# Reshaping a minibinder against a PIBF1-like protein

The target was progesterone-induced-blocking factor 1-like from Sinocyclocheilus, possibly a single domain of it.

Target sequence: KQQVLRKQEMDTIMLRQKQLEETNRQLCDRAGDLRRSLRDLELSEEKYAELKELPEDKLTIPEYVAIRFYEVVTPLRALVTELQVKKSNLNEDLDSHRNQIRSLME

Starting binder: MDDEEAFREFMEKFKKLKKLVKELKEISEEFDFYDLDEELEEALKLLDRFMDEDYKKFKRRRRKRK

In silico complex, binder last:
Amino acid sequence: KQQVLRKQEMDTIMLRQKQLEETNRQLCDRAGDLRRSLRDLELSEEKYAELKELPEDKLTIPEYVAIRFYEVVTPLRALVTELQVKKSNLNEDLDSHRNQIRSLME
Amino acid sequence: MDDEEAFREFMEKFKKLKKLVKELKEISEEFDFYDLDEELEEALKLLDRFMDEDYKKFKRRRRKRK
């Protein structure tokens, strides 16, 4: 009975480890995709400030969409930075779980 | 690239960004990244608002005909 409980505990920990590894992989993939989608701004900060002063009806469609993309990229890049912090924390959790599994296997 | 193609490509970029942020929100909710849930939700609201506003403005500009 004690052996069955220890095996059940180990199975639970190993399942948690697989879940954390999959979560970390998904986080890395999606954050990487987001980062790459935000990489190429068409406008510099200077050009953005210049175009933003114009009335919207004076902007061409390409200028208008470039402004909108610039305005979205800034908060989304901040989000990518925060996701990298969460990835680091998850890596620490994964290390803790690996050590726990190693201890149970002796 | 003409105006309709530029706008269509822009909308596809925003749809892709929205999908990525939505997938990240699902990961965040599953693992209780509480401090990210609010930021991810605000990012989704921003993307939705911009897409709706930009679609309306594109339709207005076509009617004006400069």
């Amino acid at each position: 009975k004690q052996q069955v409980l220890r095996k059940q505990e180990m199975d639970t920990i190993m399942l948690r480890q697989k879940q954390l590894e999959e979560t970390n992989r998904q986080l890395c993939d999606r954050a990487g995709d987001l980062r790459r989608s935000l990489r190429d701004l068409e406008l510099s900060e200077e050009k953005y400030a210049e175009l933003k002063e114009l009335p919207e009806d004076k902007l061409t469609i390409p200028e208008y969409v470039a402004i909108r993309f610039y305005e979205v990229v800034t908060p989304l890049r901040a989000l990518v930075t925060e996701l990298q912090v969460k990835k680091s924390n998850l890596n620490e959790d994964l290390d803790s779980h690996r050590n726990q599994i190693r201890s149970l296997m002796e | 690239m003409d105006d309709e193609e530029a706008f269509r490509e822009f909308m596809e970029k925003f749809k892709k960004l929205k999908k990525l942020v939505k997938e990240l929100k699902e990961i965040s909710e599953e693992f209780d990244f509480y401090d990210l849930d609010e930021e991810l939700e605000e990012a989704l609201k921003l993307l939705d608002r911009f897409m709706d506003e930009d679609y309306k403005k594109f339709k207005r500009r076509r009617r004006k005909r400069k």

All structures here were predicted, and every binding verdict was computed from them rather than measured.

## Step 1: F7Y/L24R/L46E/F50L

Binder Phe7 only grazed target Ile61, while binder Leu24 lay against target Arg30 and Leu83. Binder Leu46 and Phe50 shared target Val72, with Phe50 also reaching Arg68 and Glu71. As far as predicted binding went, the combination was severely detrimental.

No reliable placement emerged, and the starting design remained the incumbent. Putting charges at two hydrophobic contacts may have been responsible.

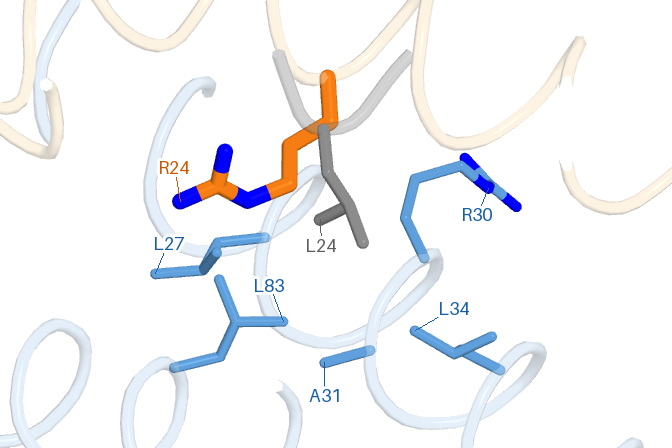
L24R, laid onto the earlier pose near target Arg30 and Leu83, with the old side chain gray, the new one orange and target residues blue. Dashes in these pictures mark polar contacts in a single prediction; only those that persist from model to model count as bonds in the text.

## Step 2: E23Y/E39W/K57L/R61N

Binder Glu23 and Lys57 formed salt bridges with target Arg30 and Glu56, respectively. Binder Glu39 sat near the like-charged target Glu82, and binder Arg61 hydrogen-bonded to the target backbone at Glu56 and Leu59. With these replacements, predicted binding worsened greatly.

The variant could not be positioned with confidence and was dropped. Losing several polar links together may have outweighed any relief from charge repulsion.

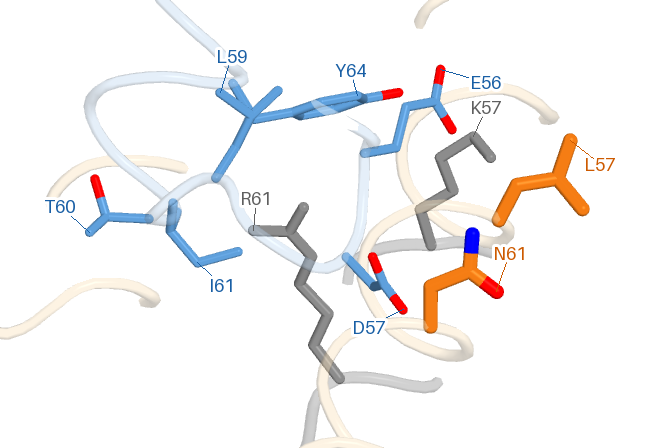
R61N/K57L, laid onto the earlier pose near target Glu56, Leu59 and Tyr64.

## Step 3: F10Y

Binder Phe10, in the first helix, rested against target Val65 and Arg68. Should it become tyrosine, the prediction ran, recognition of the target would improve dramatically.

Tyr10 kept both partners and added target Phe69. Elsewhere, binder Phe33 gained target Leu90 and binder Phe58 gained target Ile61, while binder Leu47 left target Val72. Tyrosine preserves the ring and adds a polar tip, which may suit this partly charged patch, although no new hydrogen bond appeared. F10Y was carried forward in the new incumbent.

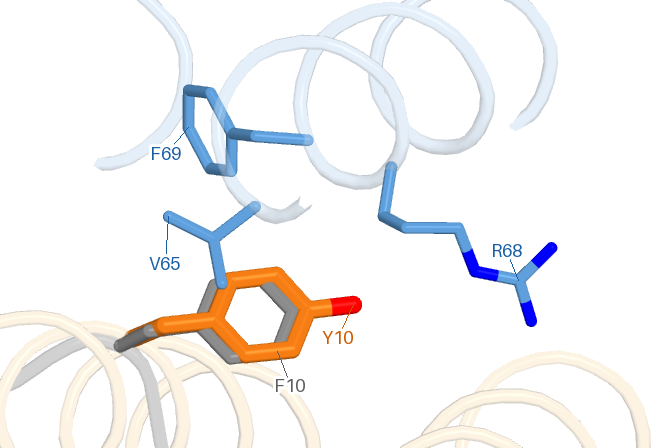
F10Y beside target Val65, Arg68 and Phe69.

## Step 4: L24E/I27T/L36I/F50Y

Binder Leu24 touched target Arg30 and Leu83, and binder Ile27 touched target Gln26. In the second helix, binder Leu36 met target Leu83 and Lys86, while binder Phe50 covered target Arg68, Glu71 and Val72. For predicted binding, this set proved highly detrimental.

It yielded no dependable complex. A carboxylate beside target Leu83 could have been costly, but the replacements could not be judged separately.

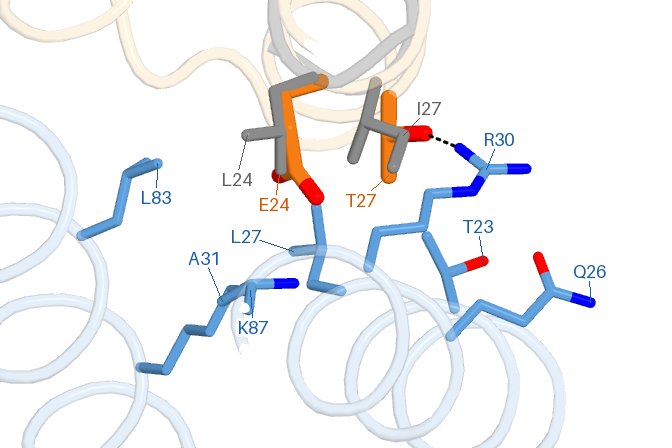
L24E/I27T near target Gln26, Arg30 and Leu83.

## Step 5: D3N/L40M/K57R/R61K

Binder Asp3 touched target Ile61, and binder Leu40 touched target Leu79. Binder Lys57 paired with target Glu56, and binder Arg61 bonded to the backbone of target Leu59. The computed consequence of these conservative replacements was much worse binding.

All those interactions survived, and Met40 added target Leu83. However, binder Leu17 lost target Leu38, and binder Val21 lost target Leu34. The contacts did not clearly explain so large a drop.

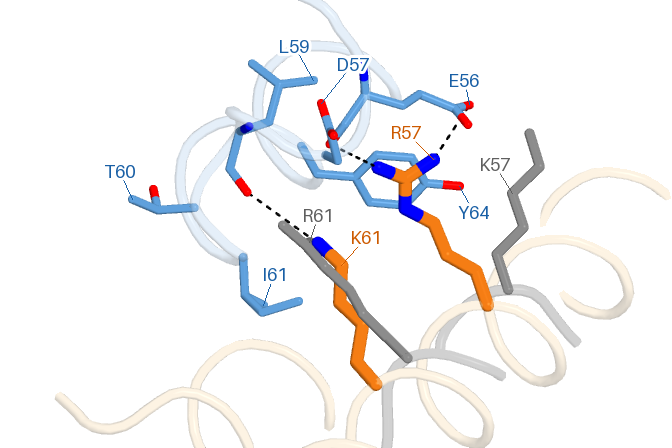
R61K/K57R near target Glu56, Leu59 and Ile61.

## Step 6: E53A

Binder Glu53, in the second helix, formed a salt bridge with target Arg68. With alanine there, recognition was expected to deteriorate sharply.

Ala53 made no lasting contact, and binder Leu46 lost target Pro75. Alanine is short and uncharged, so this single replacement suggested that pairing with target Arg68 mattered considerably.

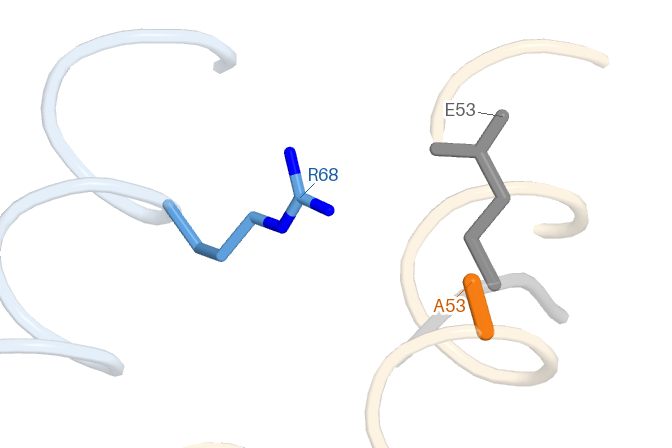
E53A beside target Arg68.

## Step 7: L24F/I27T/L40F/R61E

Binder Leu24 lay against target Arg30 and Leu83, binder Ile27 against target Gln26, and binder Leu40 against target Leu79. Binder Arg61 held the backbone of target Leu59. In terms of modelled binding, the replacements were strongly detrimental.

Phe24 shifted to target Leu27, Ala31 and Val80, Thr27 moved to target Thr23, and Phe40 kept its partner. Glu61, unable to donate a hydrogen bond, disengaged, and binder Tyr10 lost target Phe69. Added bulk, the missing bond or both could have been at fault.

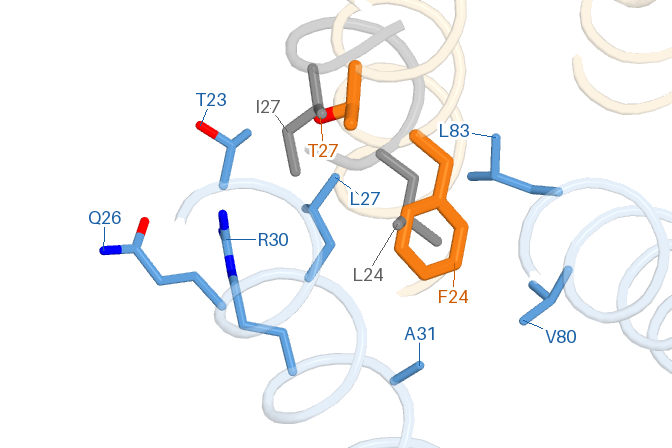
L24F/I27T near target Thr23, Leu27, Ala31 and Val80.

## Step 8: L17E

Binder Leu17, midway along the first helix, nestled against target Leu38 and Leu76. When it became glutamate, predicted binding worsened substantially.

Glu17 hydrogen-bonded to target Ser37 but touched neither leucine, and binder Val21 lost target Leu34. The new bond probably could not repay the cost of bringing a charge into hydrophobic surroundings.

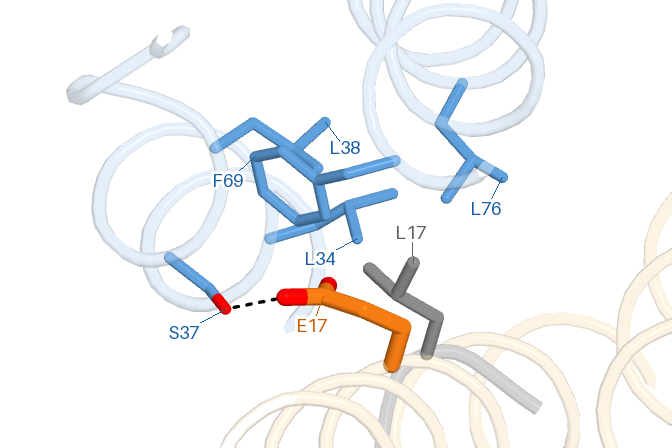
L17E near target Ser37, Leu38 and Leu76.

## Step 9: E23S/L40Q/K57M/F58L

Binder Glu23 and Lys57 were salt-bridged to target Arg30 and Glu56. Binder Leu40 touched target Leu79, and binder Phe58 touched target Ile61. Were all four replaced, recognition was forecast to deteriorate badly.

Ser23 and Met57 stayed near their partners without the charge pairing, Gln40 put a polar group against target Leu79, and Leu58 scarcely reached target Ile61. Several losses may have added up, and the incumbent stood.

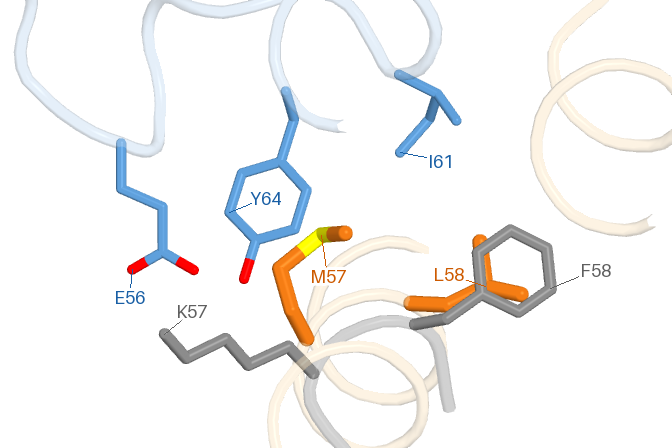
K57M/F58L near target Glu56, Ile61 and Tyr64.

## Step 10: Y10M/L20Y/L24Q/I27L

Binder Tyr10 contacted target Val65, Arg68 and Phe69. Further along that helix, binder Leu20 met target Asp33 and Leu34, binder Leu24 met target Arg30 and Leu83, and binder Ile27 met target Gln26. As far as computed binding went, the set was very detrimental.

No trustworthy arrangement was found. Giving up the tyrosine ring and making position 24 polar were both plausible causes.

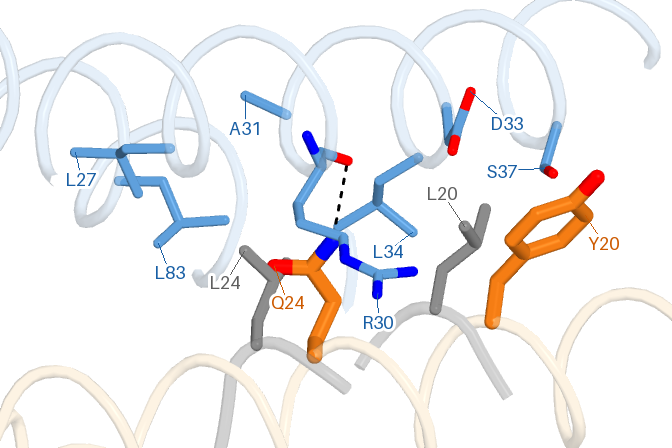
L24Q/L20Y near target Arg30, Asp33, Leu34 and Leu83.

## Step 11: K64R

Binder Lys64, near the C-terminus, had no persistent partner on the target. With arginine in its place, predicted binding held.

Arg64 was equally unengaged, as might be expected for a like-for-like exchange outside the interface. The incumbent kept its lysine.

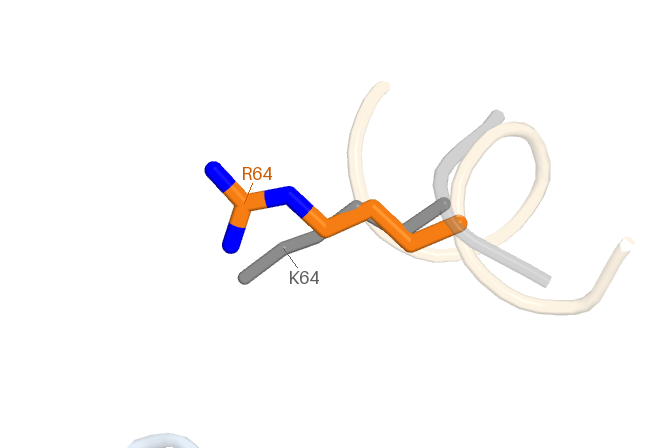
K64R, with no target residue close enough to draw.

## Step 12: L17Q/L24F/I27L/E53R

Binder Leu17 touched target Leu38 and Leu76, binder Leu24 touched target Arg30 and Leu83, and binder Ile27 touched target Gln26. Binder Glu53 paired with target Arg68. Should these replacements be made, the prediction said, recognition would deteriorate steeply.

The complex could not be modelled confidently. In line with steps 6 and 8, likely contributors were a positive charge facing target Arg68 and a polar side chain at binder position 17.

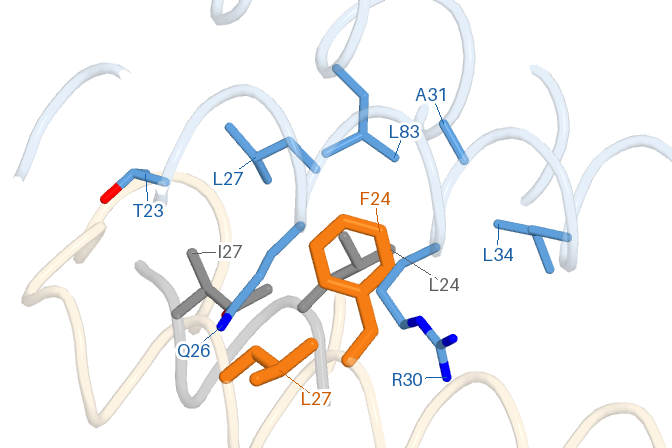
L24F/I27L near target Gln26, Arg30 and Leu83.

## Step 13: L36I/L40M/F50P/R61Q

Binder Leu36 and Leu40 lined target Leu79, Leu83 and Lys86. Binder Phe50 spanned target Arg68, Glu71 and Val72, and binder Arg61 bonded to the backbone of target Leu59. For modelled binding, the combination was deeply detrimental.

Ile36 traded target Leu83 for Glu82, and Met40 kept target Leu79. Pro50 and Gln61 merely brushed the target. Proline removes the ring contact and tends to disrupt helices, making it a likely but unproven culprit.

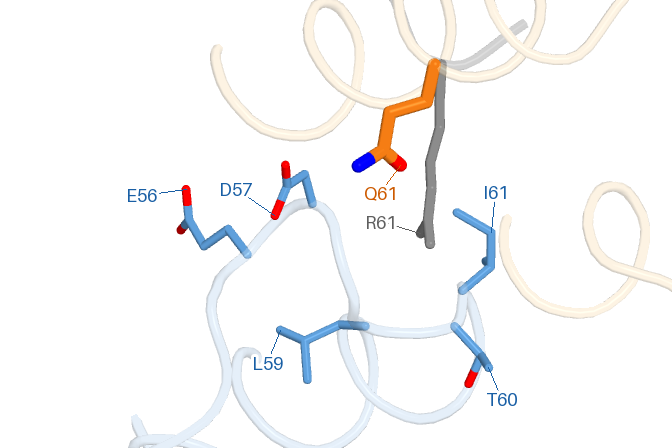
R61Q near target Glu56, Asp57, Leu59 and Ile61.

## Step 14: L24F

Binder Leu24 sat against target Arg30 and Leu83. With phenylalanine as the only replacement, predicted binding worsened markedly.

Phe24 kept both partners and added target Ala31 and Leu34, but binder Val21 lost target Leu34 and binder Tyr10 lost target Phe69. The ring may have crowded the site and shifted the helix. Together with the earlier charged and polar variants, this suggested a need for both leucine's size and its hydrophobicity.

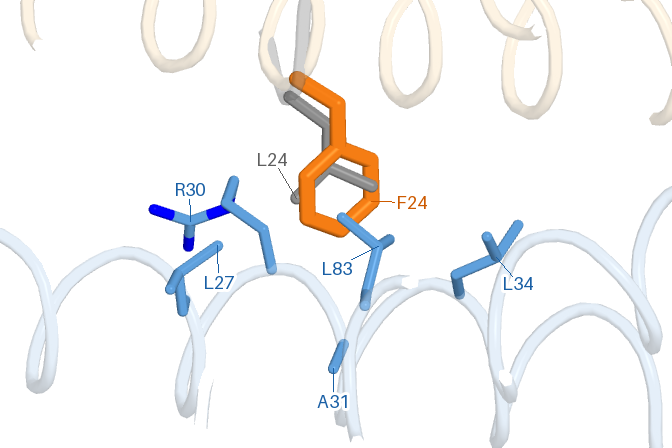
L24F among target Arg30, Ala31, Leu34 and Leu83.

## Step 15: K57F

Binder Lys57 formed a salt bridge with target Glu56 and leaned on target Tyr64. With phenylalanine there, recognition was expected to continue essentially unaltered.

Phe57 lay against target Glu56, Ile61 and Tyr64, while binder Arg60 took over the salt bridge. That compensation may explain the tie, which left the incumbent in place.

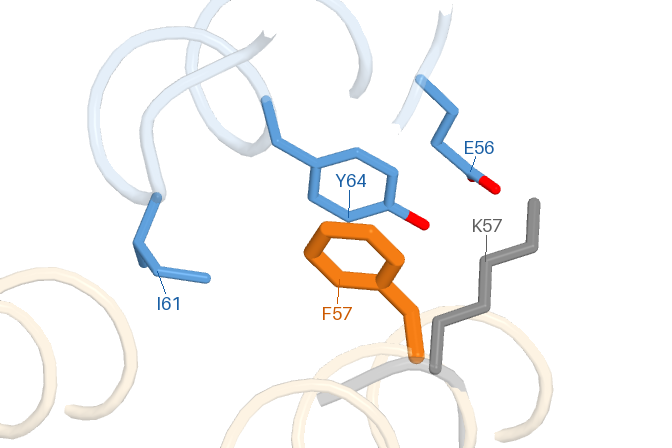
K57F beside target Glu56, Ile61 and Tyr64.

## Step 16: L20M

Binder Leu20 touched target Asp33 and Leu34. As far as predicted binding went, L20M was neutral.

Met20 kept both and reached target Ser37, while binder Val21 lost target Leu34. A flexible side chain of similar size apparently served about as well, but it was not adopted.

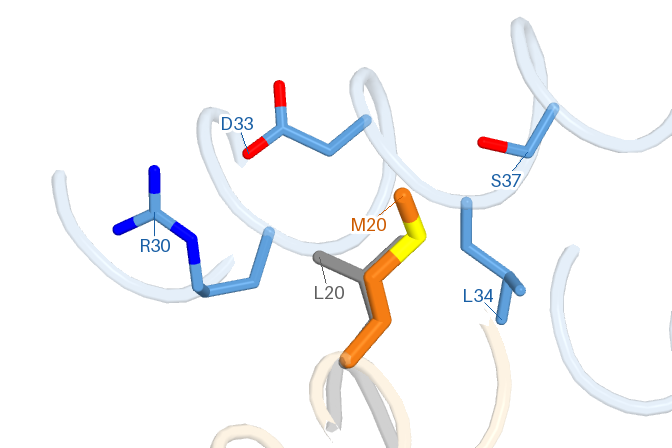
L20M near target Asp33, Leu34 and Ser37.

## Step 17: L20T

The incumbent's Leu20 still lay against target Asp33 and Leu34. With the smaller, more polar threonine, computed binding held.

Thr20 retained only target Leu34, suggesting that the contact with target Asp33 contributed little. Leucine stayed.

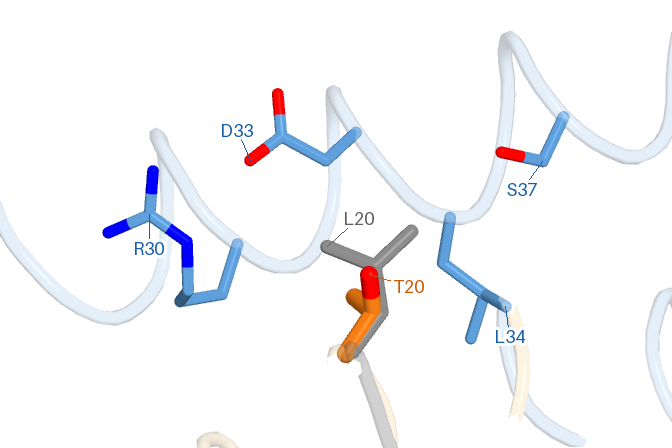
L20T near target Asp33 and Leu34.

## Step 18: L17I/F33W/Y34D/E38R

Binder Leu17 touched target Leu38 and Leu76, and binder Phe33, in the loop, touched target Thr23, Lys86 and Leu90. Binder Tyr34 and Glu38 had no consistent target partners. Were these replacements made, recognition was predicted to improve.

Ile17 stayed hydrophobic but moved to target Ser37 and Phe69. Trp33 lay against target Leu27 and Lys86, while Asp34 and Arg38 remained unengaged. A better fit at position 17 or 33 was plausible, although no replacement could be credited alone. All four entered the new incumbent.

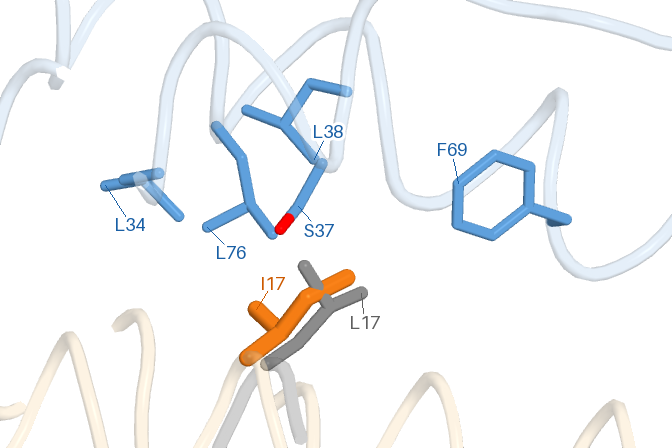
L17I near target Ser37, Leu38, Phe69 and Leu76.

## Step 19: F31R

Binder Phe31, at the end of the first helix, contacted target Leu20, Thr23 and Leu90. For predicted binding, F31R was neutral.

Arg31 kept only target Thr23, suggesting that the ring's other contacts were dispensable. The incumbent retained phenylalanine.

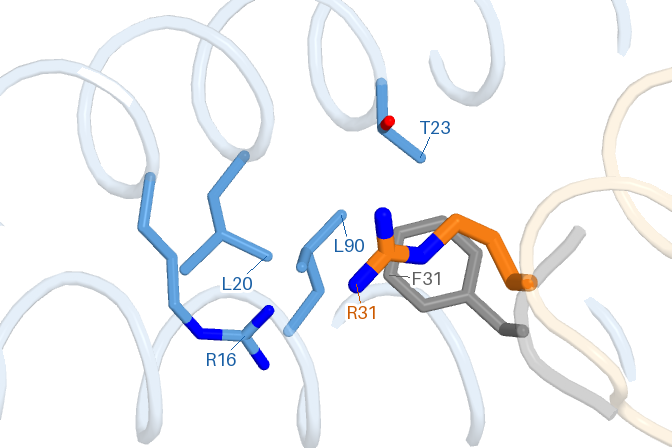
F31R near target Leu20, Thr23 and Leu90.

## What the predictions favored

The best design came from step 18 and carried F10Y/L17I/F33W/Y34D/E38R. Its interface was confidently modelled, and its predicted binding far exceeded that of the starting design.

Final binder: MDDEEAFREYMEKFKKIKKLVKELKEISEEFDWDDLDRELEEALKLLDRFMDEDYKKFKRRRRKRK

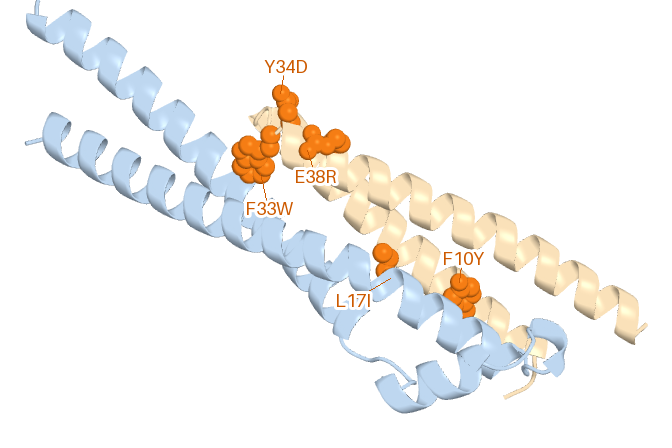
The final complex, with the target pale blue, the binder pale orange and side chains that differ from the start as orange spheres.

The predictions most clearly favored four features in the binder: tyrosine at 10 against target Val65, Arg68 and Phe69; an aliphatic residue at 17; leucine at 24 beside target Arg30 and Leu83; and glutamate at 53 paired with target Arg68.

Other features were changed only in groups, so their support was weaker. The best model had binder Trp33 against target Leu27 and Lys86, binder Leu36 and Leu40 along target Leu83 and Leu79, and binder Leu46 and Phe50 over target Val72. Binder Glu23 paired with target Arg30, and binder Arg61 bonded to the target backbone.

Binder positions 20, 31, 57 and 64 tolerated the single replacements tried. The predictions argued against putting a negative charge at 17, a bulky ring at 24, or anything at 53 that gave up the salt bridge with target Arg68.